# An antibody Fv against a type III secretion chaperone, substitution by substitution

The surface this Fv covers is one face of a helix and the loops beside it, on a type III secretion system chaperone from Betaproteobacteria. Acidic side chains run across the patch, interspersed with tyrosines and alanines and flanked by arginines. All structures and outcomes here are computed rather than measured, with each substitution's effect inferred from the predicted interface.

Target: MNTLPIPTGLAELSTKIAVDLSEWATFGRVDLRVDAYPRVILRRGAAGRIEFELHLGALPRLGGEREQLLDRIMLRVTAGAPLRGAAPVLSADGEQLLLQALVRDEHGAALERALEDFLNEADYWTALLRGRV

Starting Fv: VH: EVQLQESGPSLVKPSQTLSLTCSVTGDTNTFLRMSWIRKFPGNKLEYMGYINRSGFPIYHPSLKSRISITRDTSKNQHYLQLSSVTTEDTATYYCANLARGYWGEGTLVTVSA VL: DIVLTQSPATLSVTPGDSVSLSCRASQSVDDQLHWYQQKSHESPRLLIKYAKNLESGIPSRFSGSGSGTDFTLSINSVETEDFGMYFCQQRDPLSTTFGGGTKLEIK

Folding the sequences together gives this model.
């Protein structure tokens, strides 16, 4: 099979923002520019569902500042807000904080709503990473 | 299509709280990120902050101690409060969805005794 | 915070002239730079998104160029309705910055 199917929600999203549908069909991945976020990655994950990923920024490299920040992140995740949808994770080298989400419903308007919810979560985590919360 | 309209008192006395309402009408309006911007005499624009779709506000650091941005989704309204105003807060205040380029008409608020 | 410096502060021209307005960022913003027009007694109107992309409904005499720190808005053959204020804007997830503006006025 030479190309991937285009989910109806992705096709609908492409009518509202720039989405390279041929890149999706070829590689199962597309990068989006949405508002103030220059690179939101959408990809077909191993389970066959769309995943969102966003680069939040670098963590402190060493010491107590890094440990305090990671503690705050884990406490926030443990508190259950946001309960579902998006999770902060470390990059493979441990130097970057990422935000990831698995899309539950990629049909129709549901994909756009999932993207909006993801970006709302990104606002909070970006603020936390930059010491604004 | 979305329309934004600011409303509130046009005259506020020093030391009081400036309170404005942004009313949103149109097809889909309660889930938009809403920013507040003001234009001073002399045509200088200042970004004040925003509230996102989940109700999370983010404020410009220079105003953080005096500003509150809130919303009421049942009324499709967003609110700006700026406490302890001085004559230097005299400006035209706008609500806006900056990503889509939608701006309200603006409302002039004068701070004077 | 990123500072946007616009120059010149005022630009006096005759209709039909071609002009360029400058916006400089204190650090790289890649292409996250946008241009607005604001005429007297009107709300700001978005002209250019992402440094170069002309917004729907904006006349083709407007164009944008640049990336990183140096950006230019160009108006080919200024028309009488083009006089007013022009602002550049940078957006960041937590904030937005506006330049100080350039006033385009009739000579």
């Amino acid at each position: 099979m030479n190309t991937l199917p285009i989910p109806t929600g992705l096709a609908e999203l492409s009518t509202k923002i720039a989405v390279d549908l041929s890149e999706w069909a070829t590689f199962g991945r597309v990068d989006l520019r949405v508002d103030a976020y220059p690179r939101v990655i959408l990809r077909r994950g191993a389970a066959g569902r769309i995943e969102f990923e966003l680069h939040l920024g670098a963590l402190p490299r060493l010491g107590g500042e890094r440990e305090q920040l990671l503690d705050r992140i884990m406490l926030r995740v443990t508190a259950g807000a946001p309960l579902r949808g998006a999770a902060p994770v470390l990059s493979a080298d441990g130097e970057q904080l990422l935000l990831q989400a698995l899309v539950r419903d990629e049909h129709g308007a549901a994909l756009e709503r999932a993207l909006e919810d993801f970006l709302n979560e990104a606002d909070y985590w970006t603020a936390l990473l930059r010491g604004r919360v | 299509e979305v329309q934004l309209q600011e409303s509130g008192p046009s005259l506020v006395k020093p030391s009081q709280t400036l309170s404005l309402t942004c009313s949103v009408t149109g097809d889909t309006n309660t889930f938009l990120r809403m920013s507040w911007i003001r234009k001073f005499p002399g045509n200088k624009l200042e970004y004040m902050g925003y509230i996102n779709r989940s109700g999370f506000p983010i404020y410009h650091p220079s105003l953080k101690s005096r500003i509150s941005i809130t919303r009421d989704t049942s009324k499709n309204q967003h609110y700006l409060q700026l406490s302890s105003v001085t004559t230097e807060d005299t400006a035209t205040y706008y609500c806006a969805n900056l990503a889509r380029g939608y701006w309200g008409e603006g409302t002039l608020v004068t701070v004077s005794a | 915070d990123i500072v946007l410096t616009q120059s010149p502060a005022t630009l006096s021209v005759t209709p039909g002239d071609s002009v360029s307005l400058s916006c400089r960022a204190s650090q790289s913003v890649d292409d996250q730079l946008h241009w607005y027009q604001q005429k007297s007694h009107e709300s700001p109107r978005l002209l250019i998104k992402y440094a170069k992309n002309l917004e729907s409904g904006i006349p083709s005499r407007f164009s944008g160029s640049g990336s990183g720190t140096d950006f230019t808005l160009s108006i080919n053959s200024v028309e009488t309705e083009d006089f007013g204020m022009y602002f550049c804007q940078q957006r960041d997830p937590l904030s937005t910055t506006f330049g100080g503006g350039t006033k385009l006025e009739i000579k």

Numbering is sequential along each chain, not by an antibody scheme. Binder residues are labelled heavy or light, and the parent sequence is the best design so far.

## Heavy p.Tyr50Phe + p.Arg53Lys + p.Phe56Trp

With these CDR-H2 substitutions in place, the binder is predicted to outbind the starting design. Heavy Phe50 still lies against target Asp123, without the tyrosine's hydrogen bond. Heavy Lys53 keeps the salt bridge to target Glu116, loses that to Asp117 and escapes the like charge of Arg113, while its backbone hydrogen-bonds to target Asn120. Heavy Trp56 extends its contacts from target Asp123 and Tyr124 to Val133. The contributions cannot be separated here, and all three enter the parent sequence.

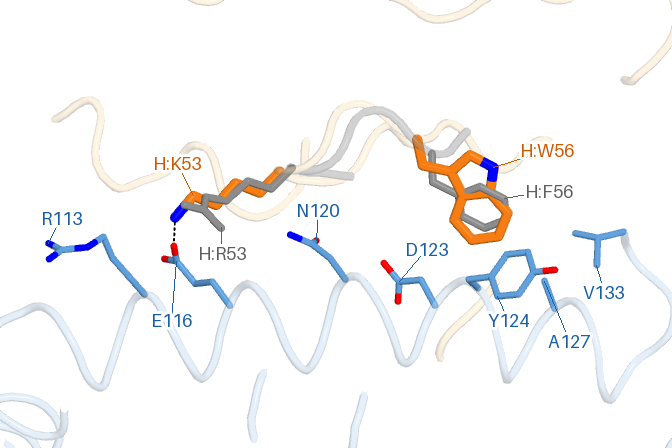
Heavy p.Phe56Trp + p.Arg53Lys, with old side chains gray, new ones orange, and target residues including Glu116, Tyr124 and Val133 blue. Here and below, any dashes link polar atoms that lie close in one sampled model; some don't hold up in repeat predictions, and the text doesn't count them.

## Light p.Asp92Trp

In the model, light p.Asp92Trp leaves the binder far worse at binding. Light Asp92, in CDR-L3, pairs with target Arg130, whereas the variant cannot be placed reliably. The bulky indole may simply not fit.

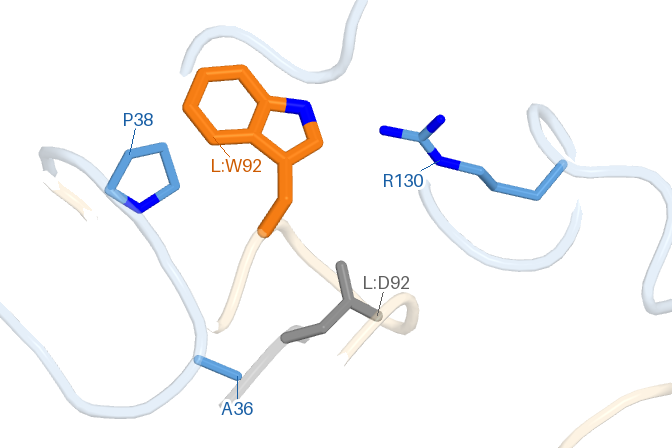
Light p.Asp92Trp with target Ala36, Pro38 and Arg130.

## Heavy p.Asn52Ala + p.Ser54Leu + p.Ala99Asn

Introducing these substitutions is expected to lower binding sharply. In the parent sequence, heavy Asn52 hydrogen-bonds to target Asp123 and joins heavy Ser54 against target Asn120, while heavy Ala99 in CDR-H3 touches target Asp35. The variant has no dependable binding mode, so we cannot tell which change does the damage.

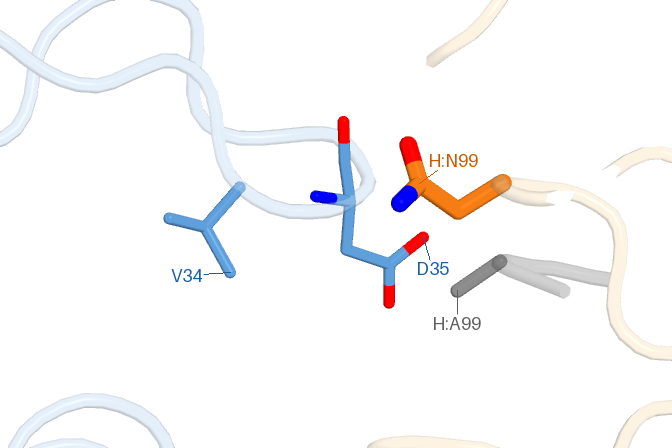
Heavy p.Ala99Asn with target Val34 and Asp35.

## Light p.Pro93Tyr

It seems that light p.Pro93Tyr is strongly unfavorable to predicted binding. The CDR-L3 proline rests on target Ala36 and Tyr37. Tyrosine keeps the latter contact, reaches target Pro38, and hydrogen-bonds to target Thr126 and the Ala122 backbone. Elsewhere, heavy Tyr59 loses its backbone hydrogen bond to target Arg132. These contacts do not readily explain so large a fall.

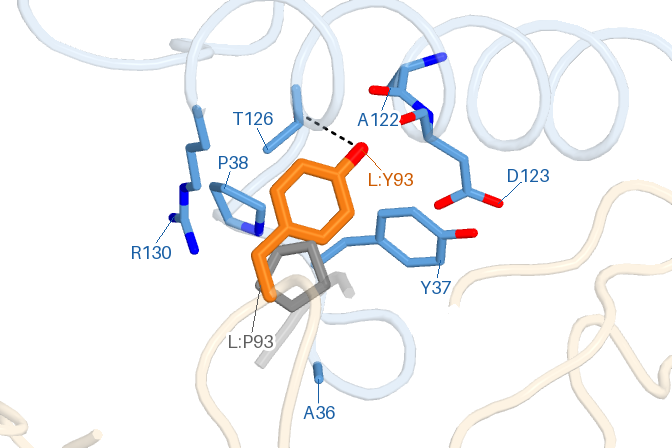
Light p.Pro93Tyr with target Tyr37, Pro38, Ala122 and Thr126.

## Heavy p.Trp56Phe

With this reversion in place, the binder is predicted to outbind the parent sequence. Phenylalanine covers target Asp123, Tyr124 and Val133 as tryptophan does, and adds Ala127, suggesting that the smaller ring sits more snugly on the helix. This variant becomes the parent sequence, retaining heavy Phe50 and Lys53.

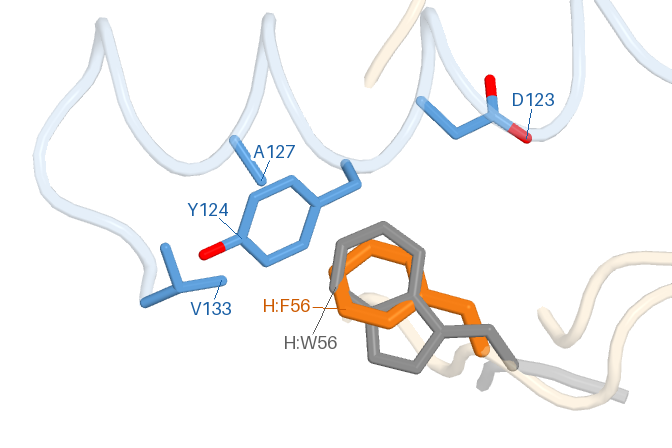
Heavy p.Trp56Phe with target Asp123, Tyr124, Ala127 and Val133.

## Heavy p.Leu98Gly

As modelled, heavy p.Leu98Gly leaves binding no better or worse. The CDR-H3 leucine makes no consistent contact, and glycine only grazes target Asp35. Heavy Arg33 trades its salt bridge to target Asp35 for a hydrogen bond and packing with target Tyr37, apparently at little net cost. The parent sequence stays.

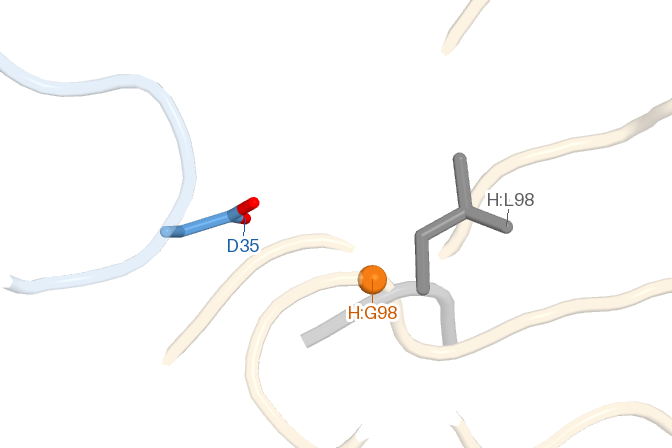
Heavy p.Leu98Gly with target Asp35.

## Light p.Gln32Asp

Introducing light p.Gln32Asp is expected to leave binding intact. The CDR-L1 glutamine touches target Pro38, whereas aspartate finds no lasting partner; meanwhile, heavy Leu32 picks up target Asp35. The glutamine's contact looks dispensable, but the substitution is not kept.

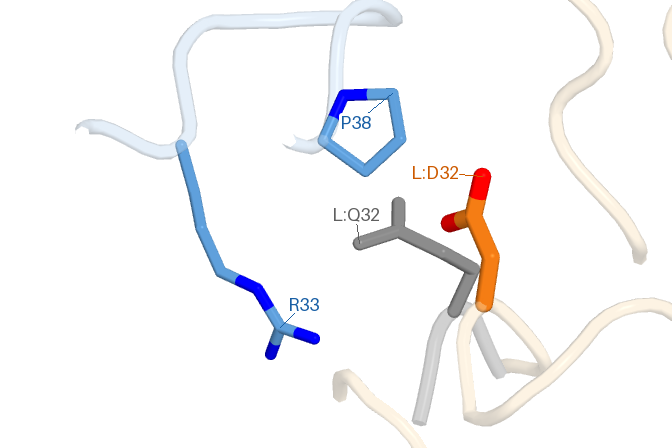
Light p.Gln32Asp with target Arg33 and Pro38.

## Heavy p.Phe50Tyr + p.Ser54Gly + p.Leu98Gly

This combination seems unfavorable to predicted binding. Heavy Tyr50 meets target Asp123 without regaining a hydrogen bond, heavy Gly54 nearly loses the serine's contact with target Asn120, and heavy Gly98 stays off the interface. Since the last is neutral alone, suspicion falls on an unsatisfied hydroxyl or a looser CDR-H2.

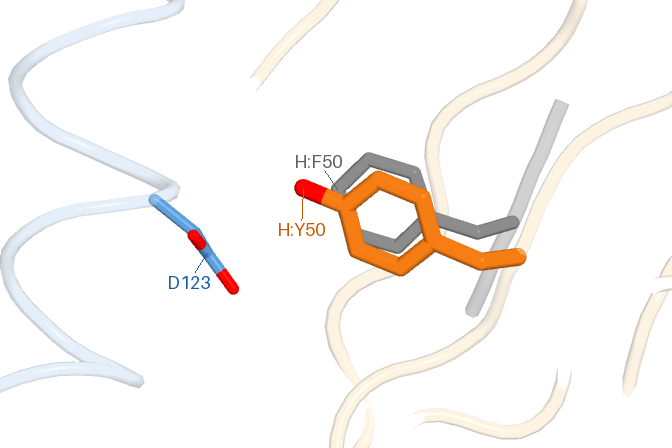
Heavy p.Phe50Tyr with target Asp123.

## Heavy p.Asn52Leu

With heavy p.Asn52Leu in place, the binder is predicted to fall far short of the parent sequence. Leucine contacts target Asn120, Asp123 and Tyr124 but cannot donate the amide's hydrogen bond to the aspartate. Heavy Ser54 also loses target Asn120, and heavy Phe56 loses target Asp123 and Ala127. The asparagine probably both satisfies the carboxylate and positions its loop.

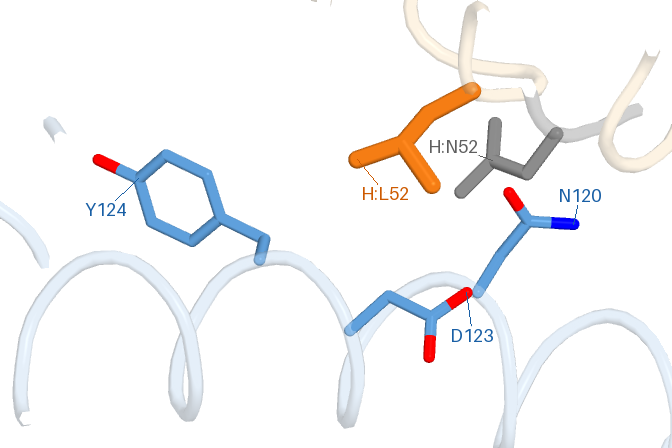
Heavy p.Asn52Leu with target Asn120, Asp123 and Tyr124.

## Heavy p.Arg33Ser + light p.Asp31Glu + light p.Arg91Tyr

In the model, these substitutions leave the binder much worse at binding. All three original residues form salt bridges: heavy Arg33 in CDR-H1 to target Asp35 and Asp123, light Asp31 to target Arg33, and light Arg91 to target Asp35. No trustworthy complex emerges, plausibly because the target's aspartates lose their countercharges.

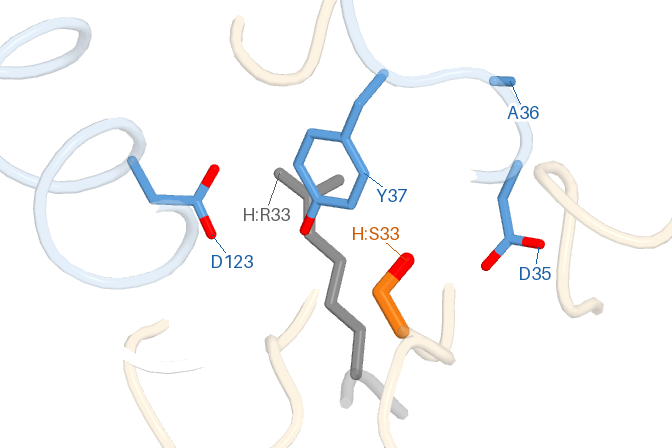
Heavy p.Arg33Ser with target Asp35, Tyr37 and Asp123.

## Heavy p.Lys53Tyr + heavy p.Ser54Tyr + light p.Asp92Trp

Introducing these aromatics is expected to weaken binding severely. They replace side chains that meet target Glu116, Asn120 and Arg130, respectively, and the variant's placement is uncertain. Light p.Asp92Trp is already very damaging alone, so we learn little about the tyrosines.

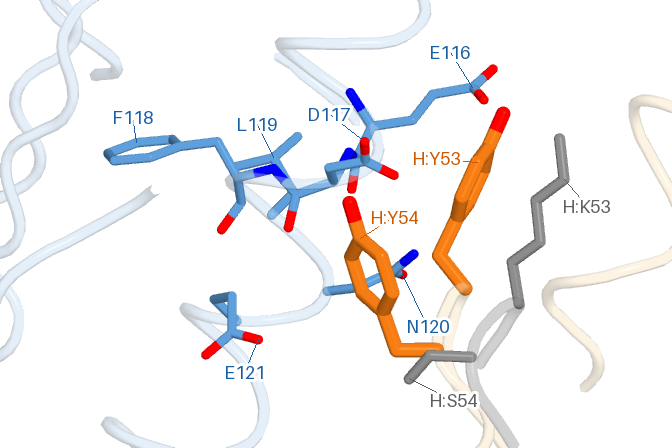
Heavy p.Ser54Tyr + p.Lys53Tyr, laid onto the earlier design's pose, with target Glu116, Asp117 and Asn120.

## Heavy p.Leu32Ile + p.Arg33Asn + p.Ile58Tyr

This set seems highly unfavorable to modelled binding. In the parent sequence, heavy Leu32 leans on target Glu116, heavy Arg33 bridges target Asp35 and Asp123, and heavy Ile58 just brushes target Ala127 and Arg132. The variant settles into no reliable orientation. Losing the arginine is a likely cause, though it is not isolated here.

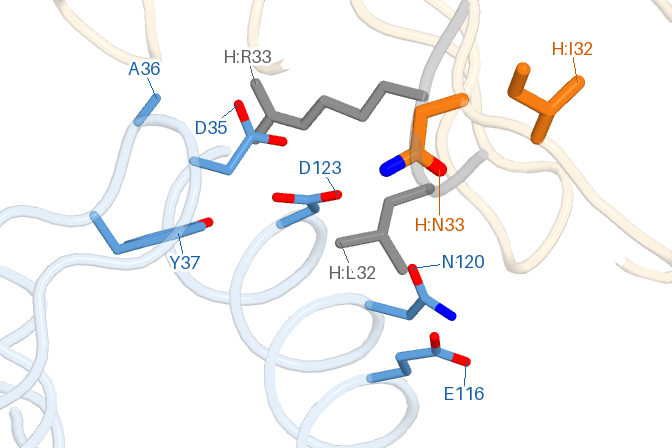
Heavy p.Arg33Asn + p.Leu32Ile, laid onto the earlier design's pose, with target Asp35, Glu116 and Asp123.

## Heavy p.Phe50Tyr + heavy p.Ala99Ser + light p.Arg91Asn

With these in place, the binder is predicted to underperform the parent sequence by a wide margin. Heavy Tyr50 and Ser99 add hydrogen bonds to target Asp123 and Asp35, respectively. However, light Asn91 merely touches target Ala36, and target Asp35 loses its salt bridges to both light Arg91 and heavy Arg33. Neutral donors appear to be poor replacements for that charge pairing.

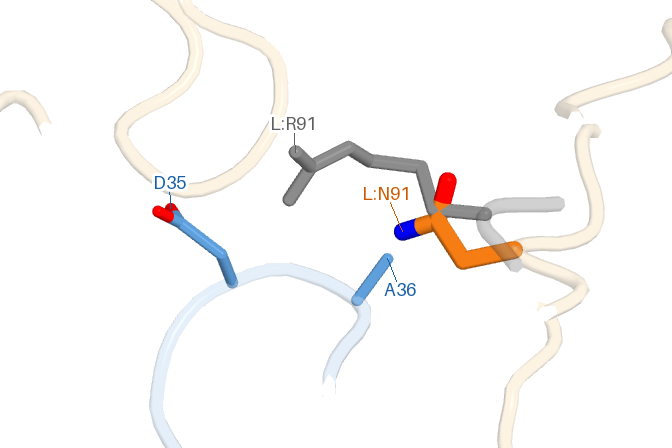
Light p.Arg91Asn with target Asp35 and Ala36.

## Heavy p.Arg33Ser

As modelled, heavy p.Arg33Ser alone leaves the binder far worse at binding. Serine has neither the reach nor the charge to span target Asp35 and Asp123, and the complex is no longer well defined. This isolates the arginine, and could by itself account for both earlier combinations that remove it.

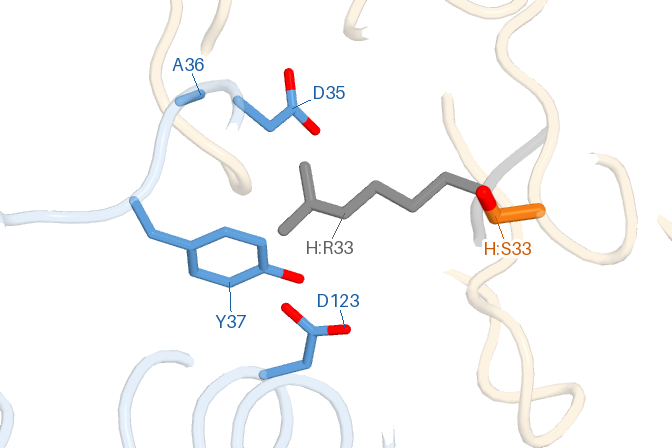
Heavy p.Arg33Ser with target Asp35, Ala36, Tyr37 and Asp123.

## Light p.Pro93Arg

Introducing light p.Pro93Arg is expected to leave binding about the same. In place of proline's contact with target Tyr37, arginine lies along target Pro38, Thr126 and the like-charged Arg130, and makes a main-chain hydrogen bond with target Ala36. The salt bridges from light Asp92 to target Arg130 and heavy Arg33 to target Asp35 disappear, perhaps offset by the new contacts. A flexible side chain may be accommodated where tyrosine's rigid ring is not. The parent sequence stays.

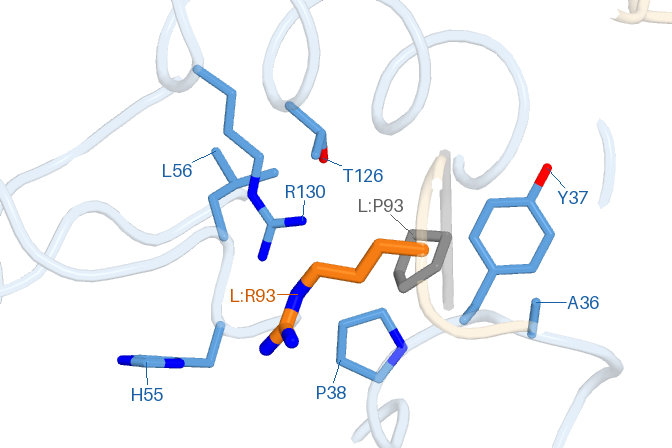
Light p.Pro93Arg with target Ala36, Pro38, Thr126 and Arg130.

## Heavy p.Asn52Thr + heavy p.Lys53Arg + light p.Arg91Thr

These substitutions seem very unfavorable to predicted binding. Heavy Arg53 preserves the pairing with target Glu116, but heavy Thr52 touches target Asp123 without a hydrogen bond. Light Thr91 contacts target Ala36, and target Asp35 again loses both arginine partners. Disturbing either aspartate could explain the result.

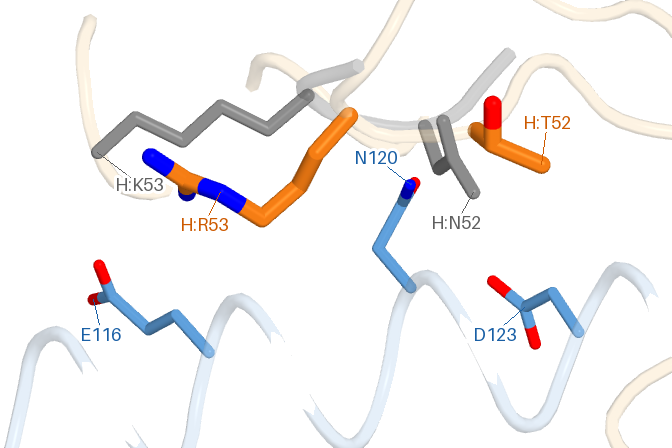
Heavy p.Lys53Arg + p.Asn52Thr with target Glu116, Asn120 and Asp123.

## Heavy p.Leu32Tyr + heavy p.Lys53Glu + light p.Tyr50Asp

With these in place, the binder is predicted to underperform the parent sequence. Heavy Tyr32 loses the leucine's contact with target Glu116, and heavy Glu53 sets a negative charge beside that carboxylate, although it hydrogen-bonds to target Asn120. In CDR-L2, light Asp50 replaces packing against target Arg33 with a salt bridge. The repulsion may outweigh the gains, but no substitution is tested alone.

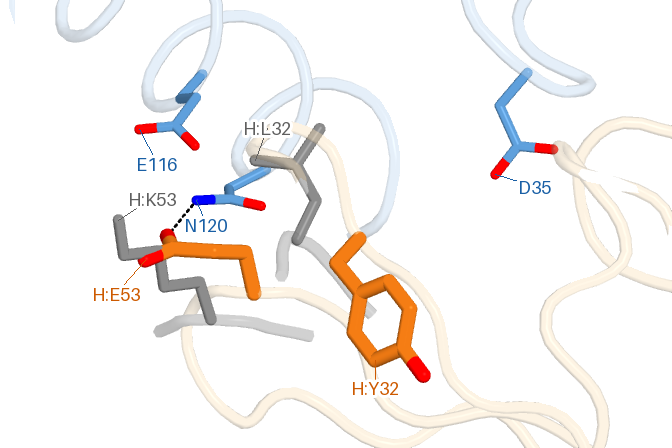
Heavy p.Lys53Glu + p.Leu32Tyr with target Asp35, Glu116 and Asn120.

## The final design: heavy p.Tyr50Phe + p.Arg53Lys

The best design carries only these two substitutions and is predicted to bind far better than the start, with a confidently modelled interface. No variant separates their contributions.

Final Fv: VH: EVQLQESGPSLVKPSQTLSLTCSVTGDTNTFLRMSWIRKFPGNKLEYMGFINKSGFPIYHPSLKSRISITRDTSKNQHYLQLSSVTTEDTATYYCANLARGYWGEGTLVTVSA VL: DIVLTQSPATLSVTPGDSVSLSCRASQSVDDQLHWYQQKSHESPRLLIKYAKNLESGIPSRFSGSGSGTDFTLSINSVETEDFGMYFCQQRDPLSTTFGGGTKLEIK

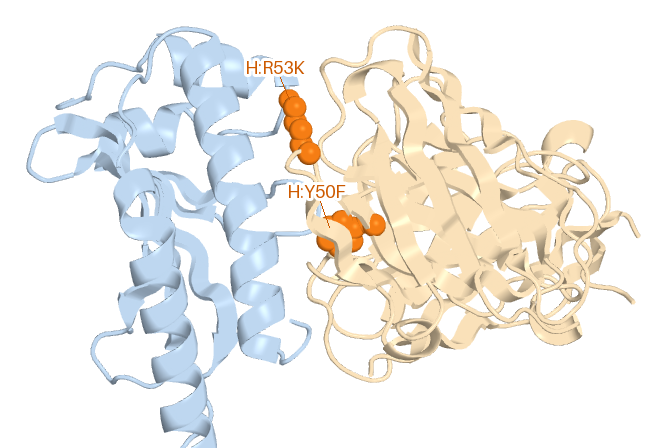
The final complex, with the target pale blue, the binder pale orange, and the side chains from heavy p.Tyr50Phe + p.Arg53Lys as orange spheres.

## What this target wants from a binder

Above all, the predictions favor charged and polar partners for target Asp35 and Asp123. Single substitutions support a long cationic side chain at heavy 33 and a hydrogen-bonding amide at heavy 52. Light Arg91 also looks important, though that evidence comes only from combinations.

Along the helix, they favor phenylalanine over tryptophan at heavy 56 and, taken together, phenylalanine at heavy 50 and lysine at heavy 53 facing target Glu116. Heavy 98 tolerates glycine, light 32 aspartate and light 93 arginine, each without predicted gain.

They argue against tryptophan at light 92, tyrosine at light 93, leucine at heavy 52, and stripping target Asp35 of both its arginines. In these predictions, extra contacts elsewhere do not make up for leaving the target's aspartates poorly partnered.